Editing a minibinder against an enterobacterial DUF86 protein

The starting design was a 91-residue minibinder that laid its third and fourth helices, and the loop between them, against a mostly helical face of a DUF86 domain-containing protein from Enterobacterales. All structures and binding effects described here were computed, not measured in a laboratory.

Target sequence: MSKTEVKVLVDNILSSARKCEIYMEGLEQIDFNCDVKTQDSVLMNLIVIGEQATKVMAYHPDFVEANKQIPWAQIRGLRNRVAHGYFDVDLGTIWNTVKDDLPSLITMLENPNYPQLDQEQPEPK

Starting design: MSAKERLLEVGRRLVDEEDPERRKEIAAELKELIEEVKNDPNVDPRTREFARRLLYALAAYVLAAEDPPNEEDVEDYIEVMRKQIEEEAAQ

Backbone model:
């Protein structure tokens, strides 16, 4: 797996996390709890974040090892809750995830540790 | 054909399909149908809620199937959708 592939996954995580912040900008929690459209938009982006993180875990173990500060298993667990256990989704937890957890995830992923993967040194073919 | 029947028909085609390229085509068709149904105020609330639940599992499936695919998750989400379809069809 190339460094470019993990970079794409990371960029997708960043894009979706930033969208969640935008969608909830200016809302109070009570507004979010009553706004099904915003809830759906946030939840869809949490699925994207979780799936991209799951692919990083499955296909880029060196990146995970270099970035242990990122709570990979916790992010995967969130995706699974949304996708599998729709009825178990707690809107308060989703609200807190976007307000409390996504800003630090964004910060960590804006300058992550990339292991030595050299896509630009082609092997003889 | 009712909104519910249309969702069940396309959803069954998706979960019964084994070819990844055919699944991709059917998933796109199902996504368009879900968007139509969930936003249509003339569709009963139970059917609109069913469309919303399908959308979450479908979105997870589509993302898991993108290159590089997470094949365990692909089949898991197909099974999630199959159960949703079976439960709704039994109503």
């Amino acid at each position: 797996m190339s460094k470019t592939e993990v970079k794409v996954l990371v960029d997708n995580i960043l894009s979706s996390a930033r969208k969640c912040e935008i969608y909830m900008e200016g809302l109070e929690q009570i507004d979010f709890n009553c706004d099904v459209k915003t809830q759906d938009s946030v939840l869809m982006n949490l699925i994207v974040i979780g799936e991209q993180a799951t692919k990083v875990m499955a296909y880029h173990p060196d990146f995970v090892e270099a970035n242990k500060q990122i709570p990979w298993a916790q992010i995967r667990g969130l995706r699974n809750r949304v996708a599998h256990g729709y009825f178990d989704v707690d809107l308060g937890t989703i609200w807190n995830t976007v307000k409390d957890d996504l800003p630090s995830l964004i910060t960590m992923l804006e300058n992550p540790n990339y292991p030595q993967l050299d896509q630009e040194q082609p092997e003889p073919k | 054909m009712s909104a519910k029947e249309r969702l069940l028909e396309v959803g069954r085609r998706l979960v019964d399909e084994e070819d990844p390229e055919r699944r991709k085509e059917i998933a796109a068709e199902l996504k368009e149908l879900i968007e139509e149904v969930k936003n249509d105020p003339n569709v009963d609330p139970r059917t609109r809620e069913f469309a919303r639940r399908l959308l979450y599992a479908l979105a997870a499936y589509v993302l898991a199937a993108e290159d590089p695919p997470n094949e365990e998750d692909v089949e898991d989400y197909i099974e999630v959708m199959r159960k949703q379809i079976e439960e709704e069809a039994a109503q």

On the binder's third helix, L55, Y56, A59 and L63 covered a nonpolar strip formed by the target's L43, M44, I47 and V48, while R52 paired with target D40. In the loop, binder P68 rested on target Y59. On the fourth helix, D73, D76, Y77 and V80 met the target's R79, A83 and H84. Each trial edited the reference, the best design up to that point, and was compared with it.

Trial 1 made R52->E, replacing an arginine that packed on target V36 and formed a salt bridge with D40. Predicted affinity decreased. The variant could not be placed reliably on the target, but a carboxylate beside D40 would probably turn attraction into repulsion.

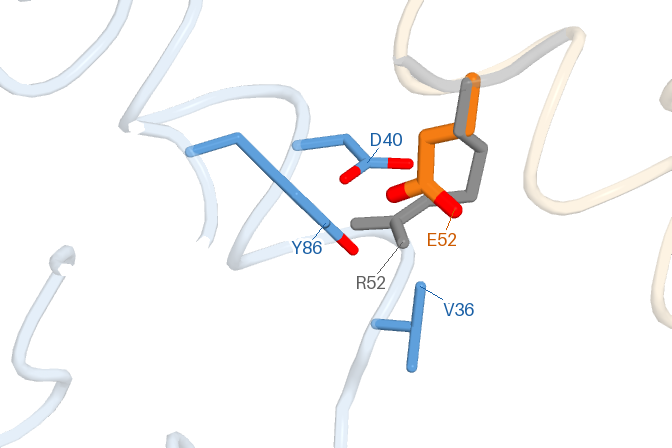
R52->E on the earlier design's pose near target V36, D40 and Y86, with the old side chain gray, the new one orange and target residues blue. These views use one predicted model apiece and draw its polar contacts as dashes; the text counts only contacts that most of the models share.

Trial 2 tested R52->E + E66->R, adding an edit at a loop glutamate that only grazed target K55. Predicted affinity fell sharply, again without a dependable binding pose. Arginine near K55 may have added a second repulsion, though it was never tested alone.

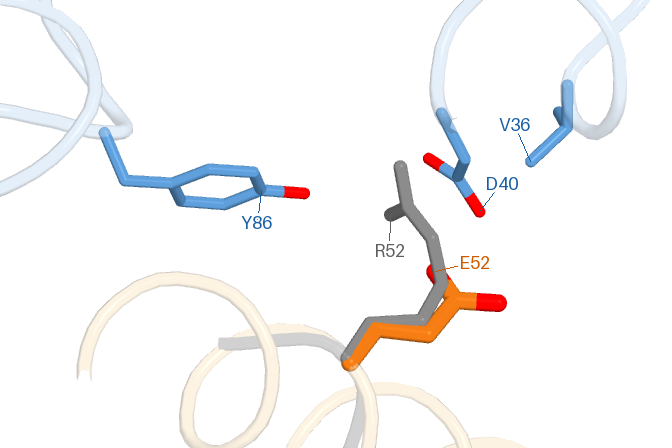
R52->E on the earlier design's pose, with target V36, D40 and Y86.

In trial 3, P68->V + D73->Q replaced the proline on target Y59 and the aspartate paired with target R79. Predicted affinity was about the same. The valine hardly reached Y59, but the glutamine hydrogen-bonded to target N80 and binder A60 gained packing on R79, which may have offset the losses.

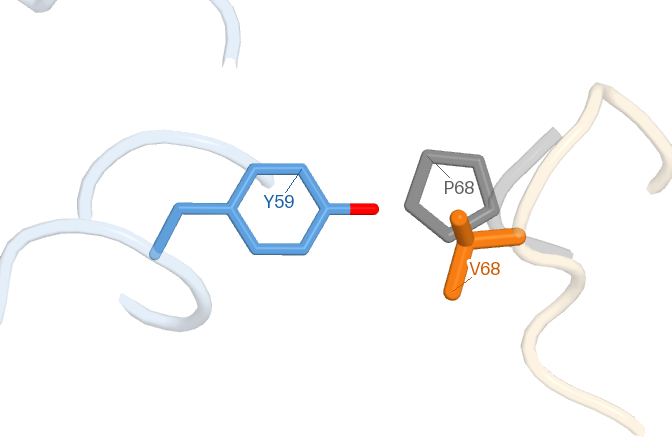
P68->V beside target Y59, with the old binder laid onto the new pose.

Trial 4, R52->Q + A60->E, changed the partner of target D40 and an alanine packed on target A83. The pair was expected to reduce affinity greatly, and the model found no convincing pose. Besides the loss of the arginine's charge, glutamate may have been too large and polar for the alanine's place.

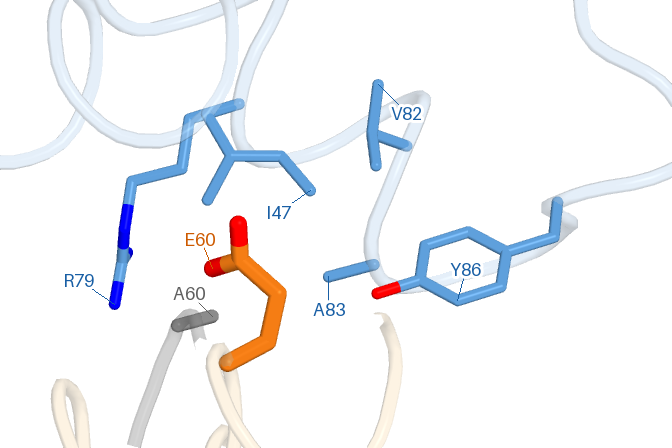
A60->E among target I47, R79, V82, A83 and Y86.

Trial 5 made E66->D + N70->K in the loop, where the glutamate brushed target K55 and the asparagine had no consistent partner. Predicted affinity held steady. The aspartate remained at the fringe of K55, and the lysine's new packing on target T54 apparently added little.

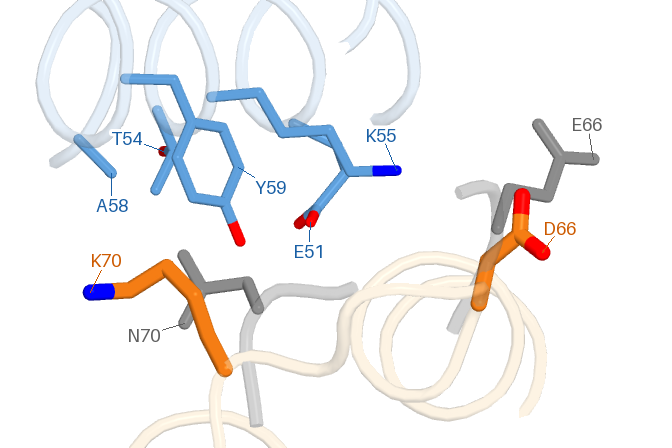
N70->K and E66->D with target E51, T54, K55, A58 and Y59.

Trial 6 isolated E66->D, shortening the side chain near target K55. Predicted affinity was essentially unchanged, probably because both the charge and the marginal contact stayed as they were.

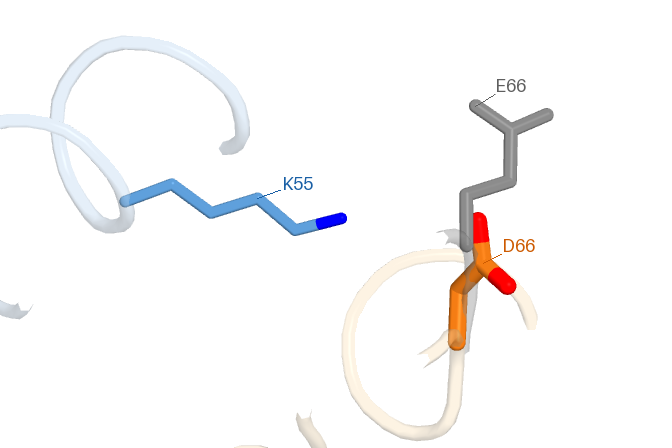
E66->D beside target K55.

Trial 7 removed the charge from that lightly engaged position with E66->M. This also left predicted affinity level. A hydrogen bond involving the backbone formed with target K55, but the result suggested that an acid was not required here.

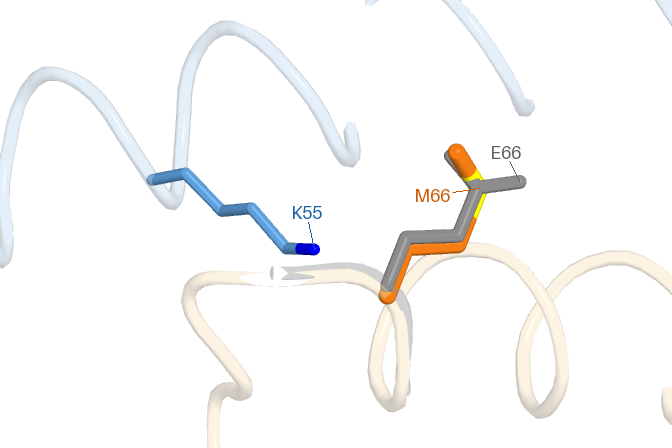
E66->M beside target K55.

Trial 8 combined Y56->K + D73->Y. The tyrosine had packed on target L43 and M44 and hydrogen-bonded to D40, while the aspartate had paired with R79. Predicted affinity was far lower, and no reliable pose emerged. Placing a charge on the nonpolar strip and removing a salt bridge were both plausible causes, which this trial could not separate.

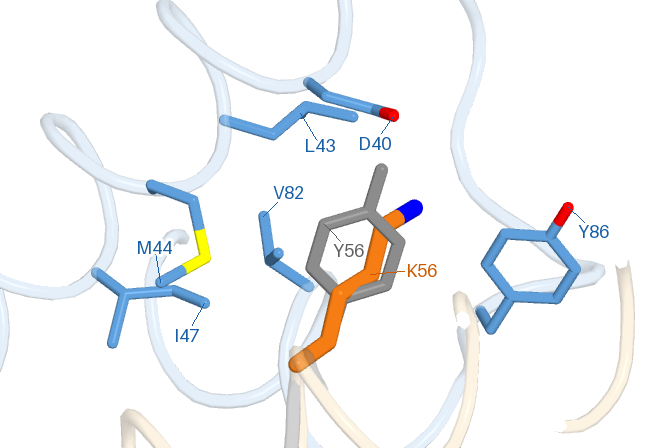
Y56->K on the earlier design's pose, with target D40, L43, M44, I47, V82 and Y86.

In trial 9, D76->E + Y77->F altered an aspartate hydrogen-bonded to target H84 and a tyrosine that hydrogen-bonded to R79 and packed on R79, A83 and H84. Predicted affinity increased, and this design became the reference. The glutamate kept the bond to H84 and also packed against it, while the phenylalanine lay on target R79, N80 and A83. The acid's longer reach or the ring's altered fit may have helped, but neither edit was tested alone.

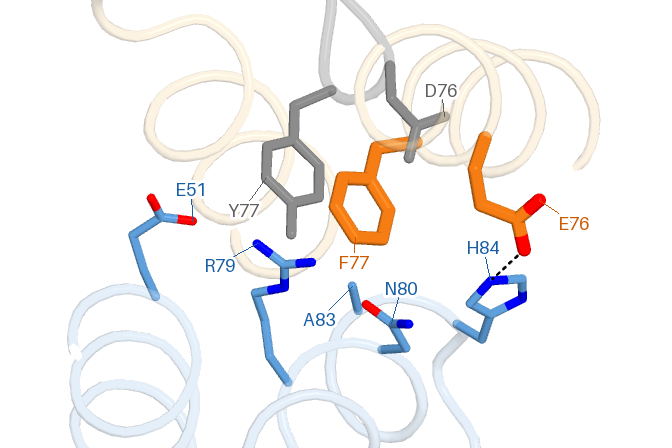
Y77->F and D76->E with target E51, R79, N80, A83 and H84.

Trial 10, A57->F, enlarged a residue that scarcely met target A83. The edit was expected to reduce affinity. The ring did pack on A83, so the contacts did not explain the decline.

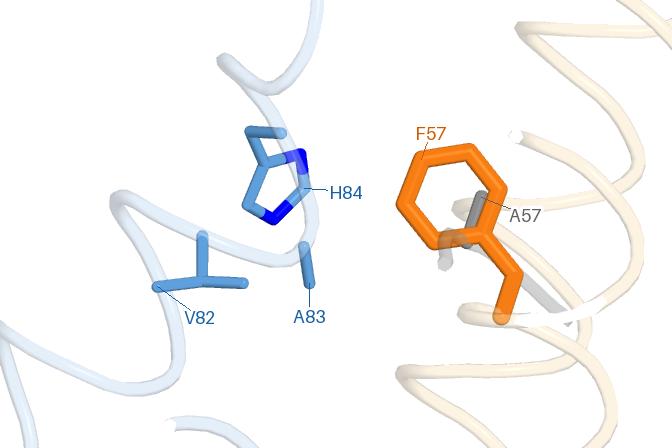
A57->F near target V82, A83 and H84.

Trial 11 tried A57->H at the same alanine near target A83. Predicted affinity showed no clear change. The histidine packed on A83 and hydrogen-bonded to its backbone, which may have suited the site better than a purely nonpolar ring. Elsewhere the binder gained contacts with target E51 and K55 but lost packing on V36 and N80.

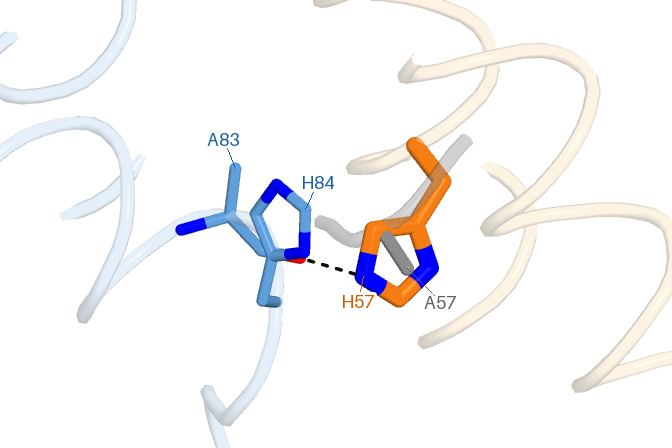
A57->H near target A83 and H84.

Trial 12 made E49->R, reversing the charge of a glutamate that lay close to target D88. Predicted affinity was higher, and the edit joined the reference. The arginine had no steady target contact, so the likely benefit was relief of repulsion between two acids.

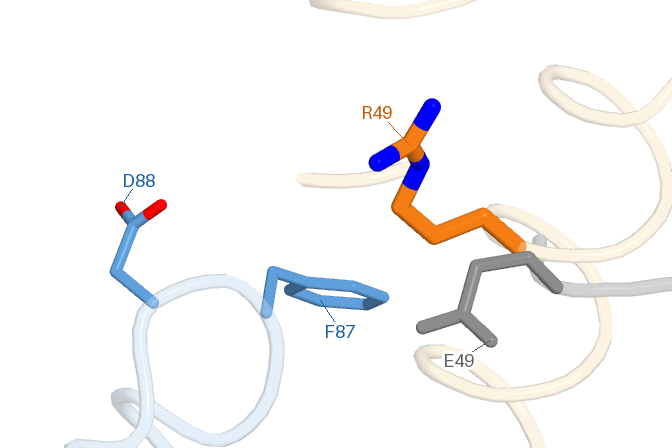
E49->R near target F87 and D88.

Trial 13 paired A59->S + D67->I, changing an alanine packed on target M44 and a loop aspartate that just reached target M1. Predicted affinity decreased steeply, with no trustworthy pose. Serine may have brought an unsatisfied hydroxyl onto the nonpolar strip, or isoleucine may have disturbed the loop.

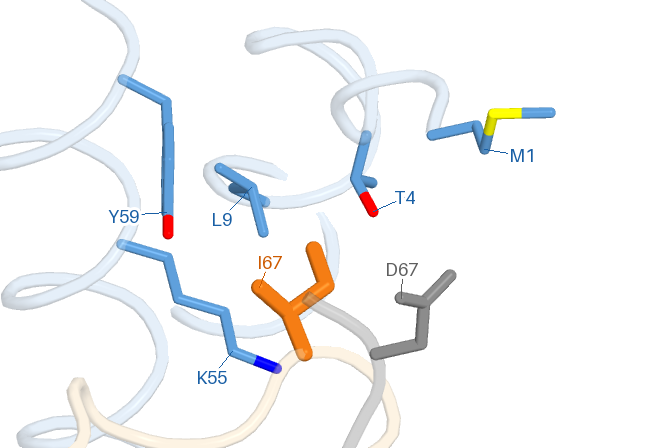
D67->I on the earlier design's pose, with target M1, T4, L9, K55 and Y59.

Trial 14 tested R52->Q alone. In this reference, the arginine packed on target V36, hydrogen-bonded to Q39 and paired with D40. Predicted affinity was lower. Glutamine held none of these contacts, which suggested that the position needed arginine's charge and reach, beyond simply avoiding an acid.

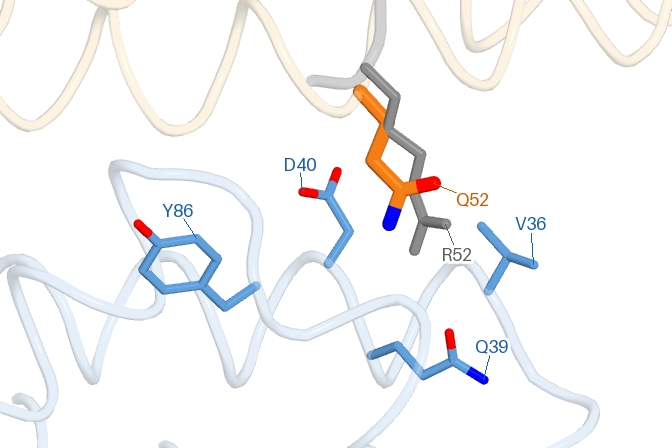
R52->Q with target V36, Q39, D40 and Y86.

Trial 15, R53->E, changed an arginine that had initially packed on target Y86 but by now had no regular partner. Predicted affinity decreased. Although the glutamate packed on target F87, it probably brought an unfavorable charge near D88, echoing the result at binder position 49.

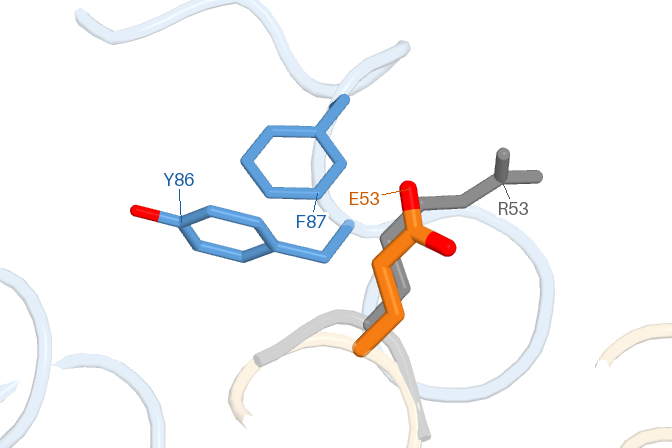
R53->E near target Y86 and F87.

In trial 16, Y56->F removed the hydroxyl from a tyrosine that hydrogen-bonded to target D40 and packed on D40, L43, M44, I47 and V82. The edit was expected to enhance affinity and was carried into the reference. Phenylalanine kept all that packing, and binder R52 now packed on D40 as well. The largely nonpolar site seemed to suit a plain ring, perhaps because burying the hydroxyl cost more than its hydrogen bond returned.

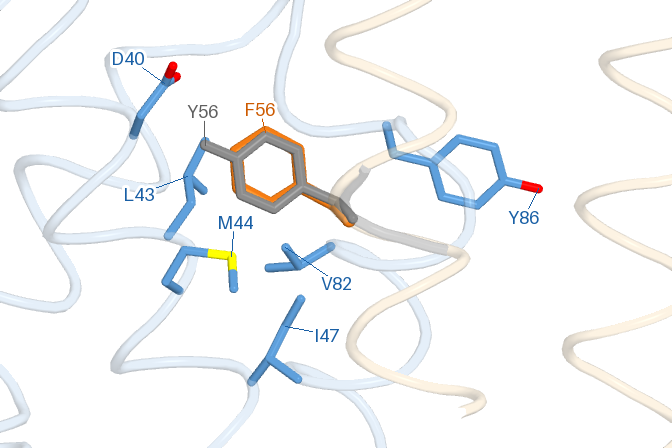
Y56->F among target D40, L43, M44, I47, V82 and Y86.

Trial 17 made D73->Q alone, at an aspartate that paired with target R79 but also lay near the like-charged E51. Predicted affinity was much lower. The glutamine only skimmed R79, and binder R53 lost the packing it had by then acquired on target D88. The salt bridge probably mattered in this reference. The same edit had been tolerated in trial 3, but in a different background, with P68->V and a compensating bond to target N80 not seen here.

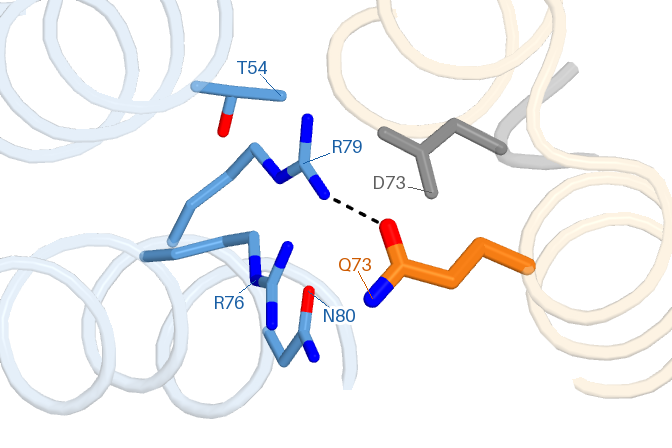
D73->Q with target T54, R76, R79 and N80.

Trial 18, F77->Q, replaced the ring lying on target R79 and A83. Predicted affinity hardly moved. Glutamine still packed on R79, as did binder A60, and hydrogen bonds involving the backbone formed with target K55. These may have balanced the loss of the K55 salt bridge, the Y59 packing and the H84 hydrogen bond. A ring at binder position 77 appeared dispensable.

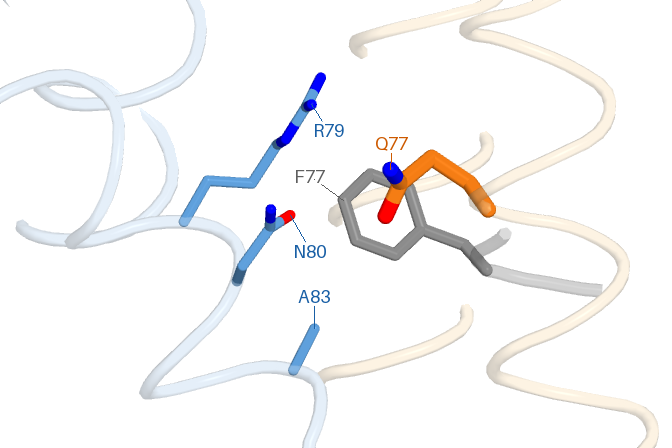
F77->Q with target R79, N80 and A83.

Trial 19 combined P68->D + F77->Y. The proline had packed on target Y59 and shared a backbone hydrogen bond with it, and the phenylalanine had covered R79 and A83. Predicted affinity decreased. The aspartate made only glancing contact with target M1 and Y59, and binder E66 lost its salt bridge to K55. The tyrosine kept the packing and hydrogen-bonded to target R79 and N80. A loosened loop was a plausible cause, but the returning hydroxyl could not be excluded.

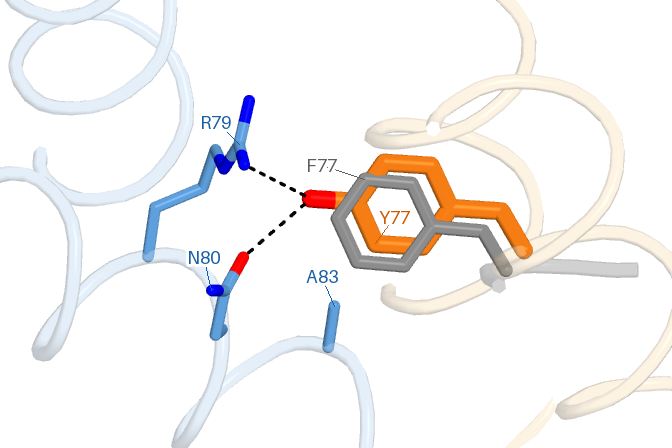
F77->Y with target R79, N80 and A83.

The best design overall came from trial 16 and carried E49->R + Y56->F + D76->E + Y77->F. Its predicted affinity was far higher than that of the start, and its interface was modelled with confidence. It also showed salt bridges from binder K38 to target D40 and from binder R53 to target D88.

Final design: MSAKERLLEVGRRLVDEEDPERRKEIAAELKELIEEVKNDPNVDPRTRRFARRLLFALAAYVLAAEDPPNEEDVEEFIEVMRKQIEEEAAQ

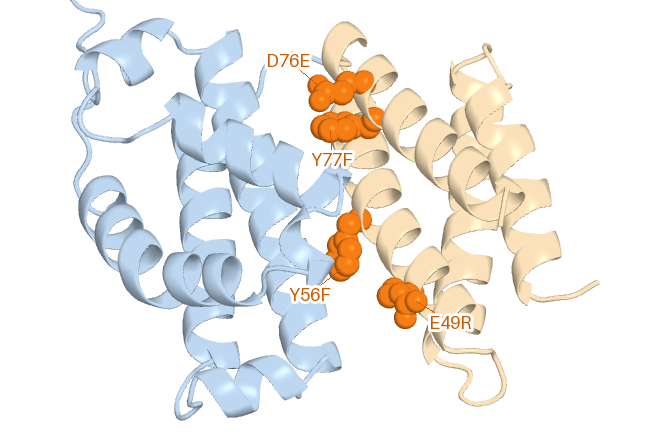
The final complex, with the target pale blue, the binder pale orange and the side chains that differ from the start as orange spheres.

For this target, the predictions favor nonpolar cover over its L43, M44, I47, V48 and V82, centered on phenylalanine at binder position 56 and supported by L55, A59 and L63. Beside that core they favor complementary charge: arginine at binder 52 for target D40, arginines in preference to acids at 49 and 53 near target D88, and aspartate at 73 for target R79. Binder E76 and F77 were favored as a pair near target H84 and A83, though position 77 also accepted glutamine, and 66 accepted aspartate or methionine. The predictions argue against acids at binder 49, 52 and 53 and against phenylalanine at 57. Less certainly, since these edits came in pairs, they discourage lysine at 56, serine at 59, glutamate at 60, arginine at 66, isoleucine at 67 and aspartate in place of P68.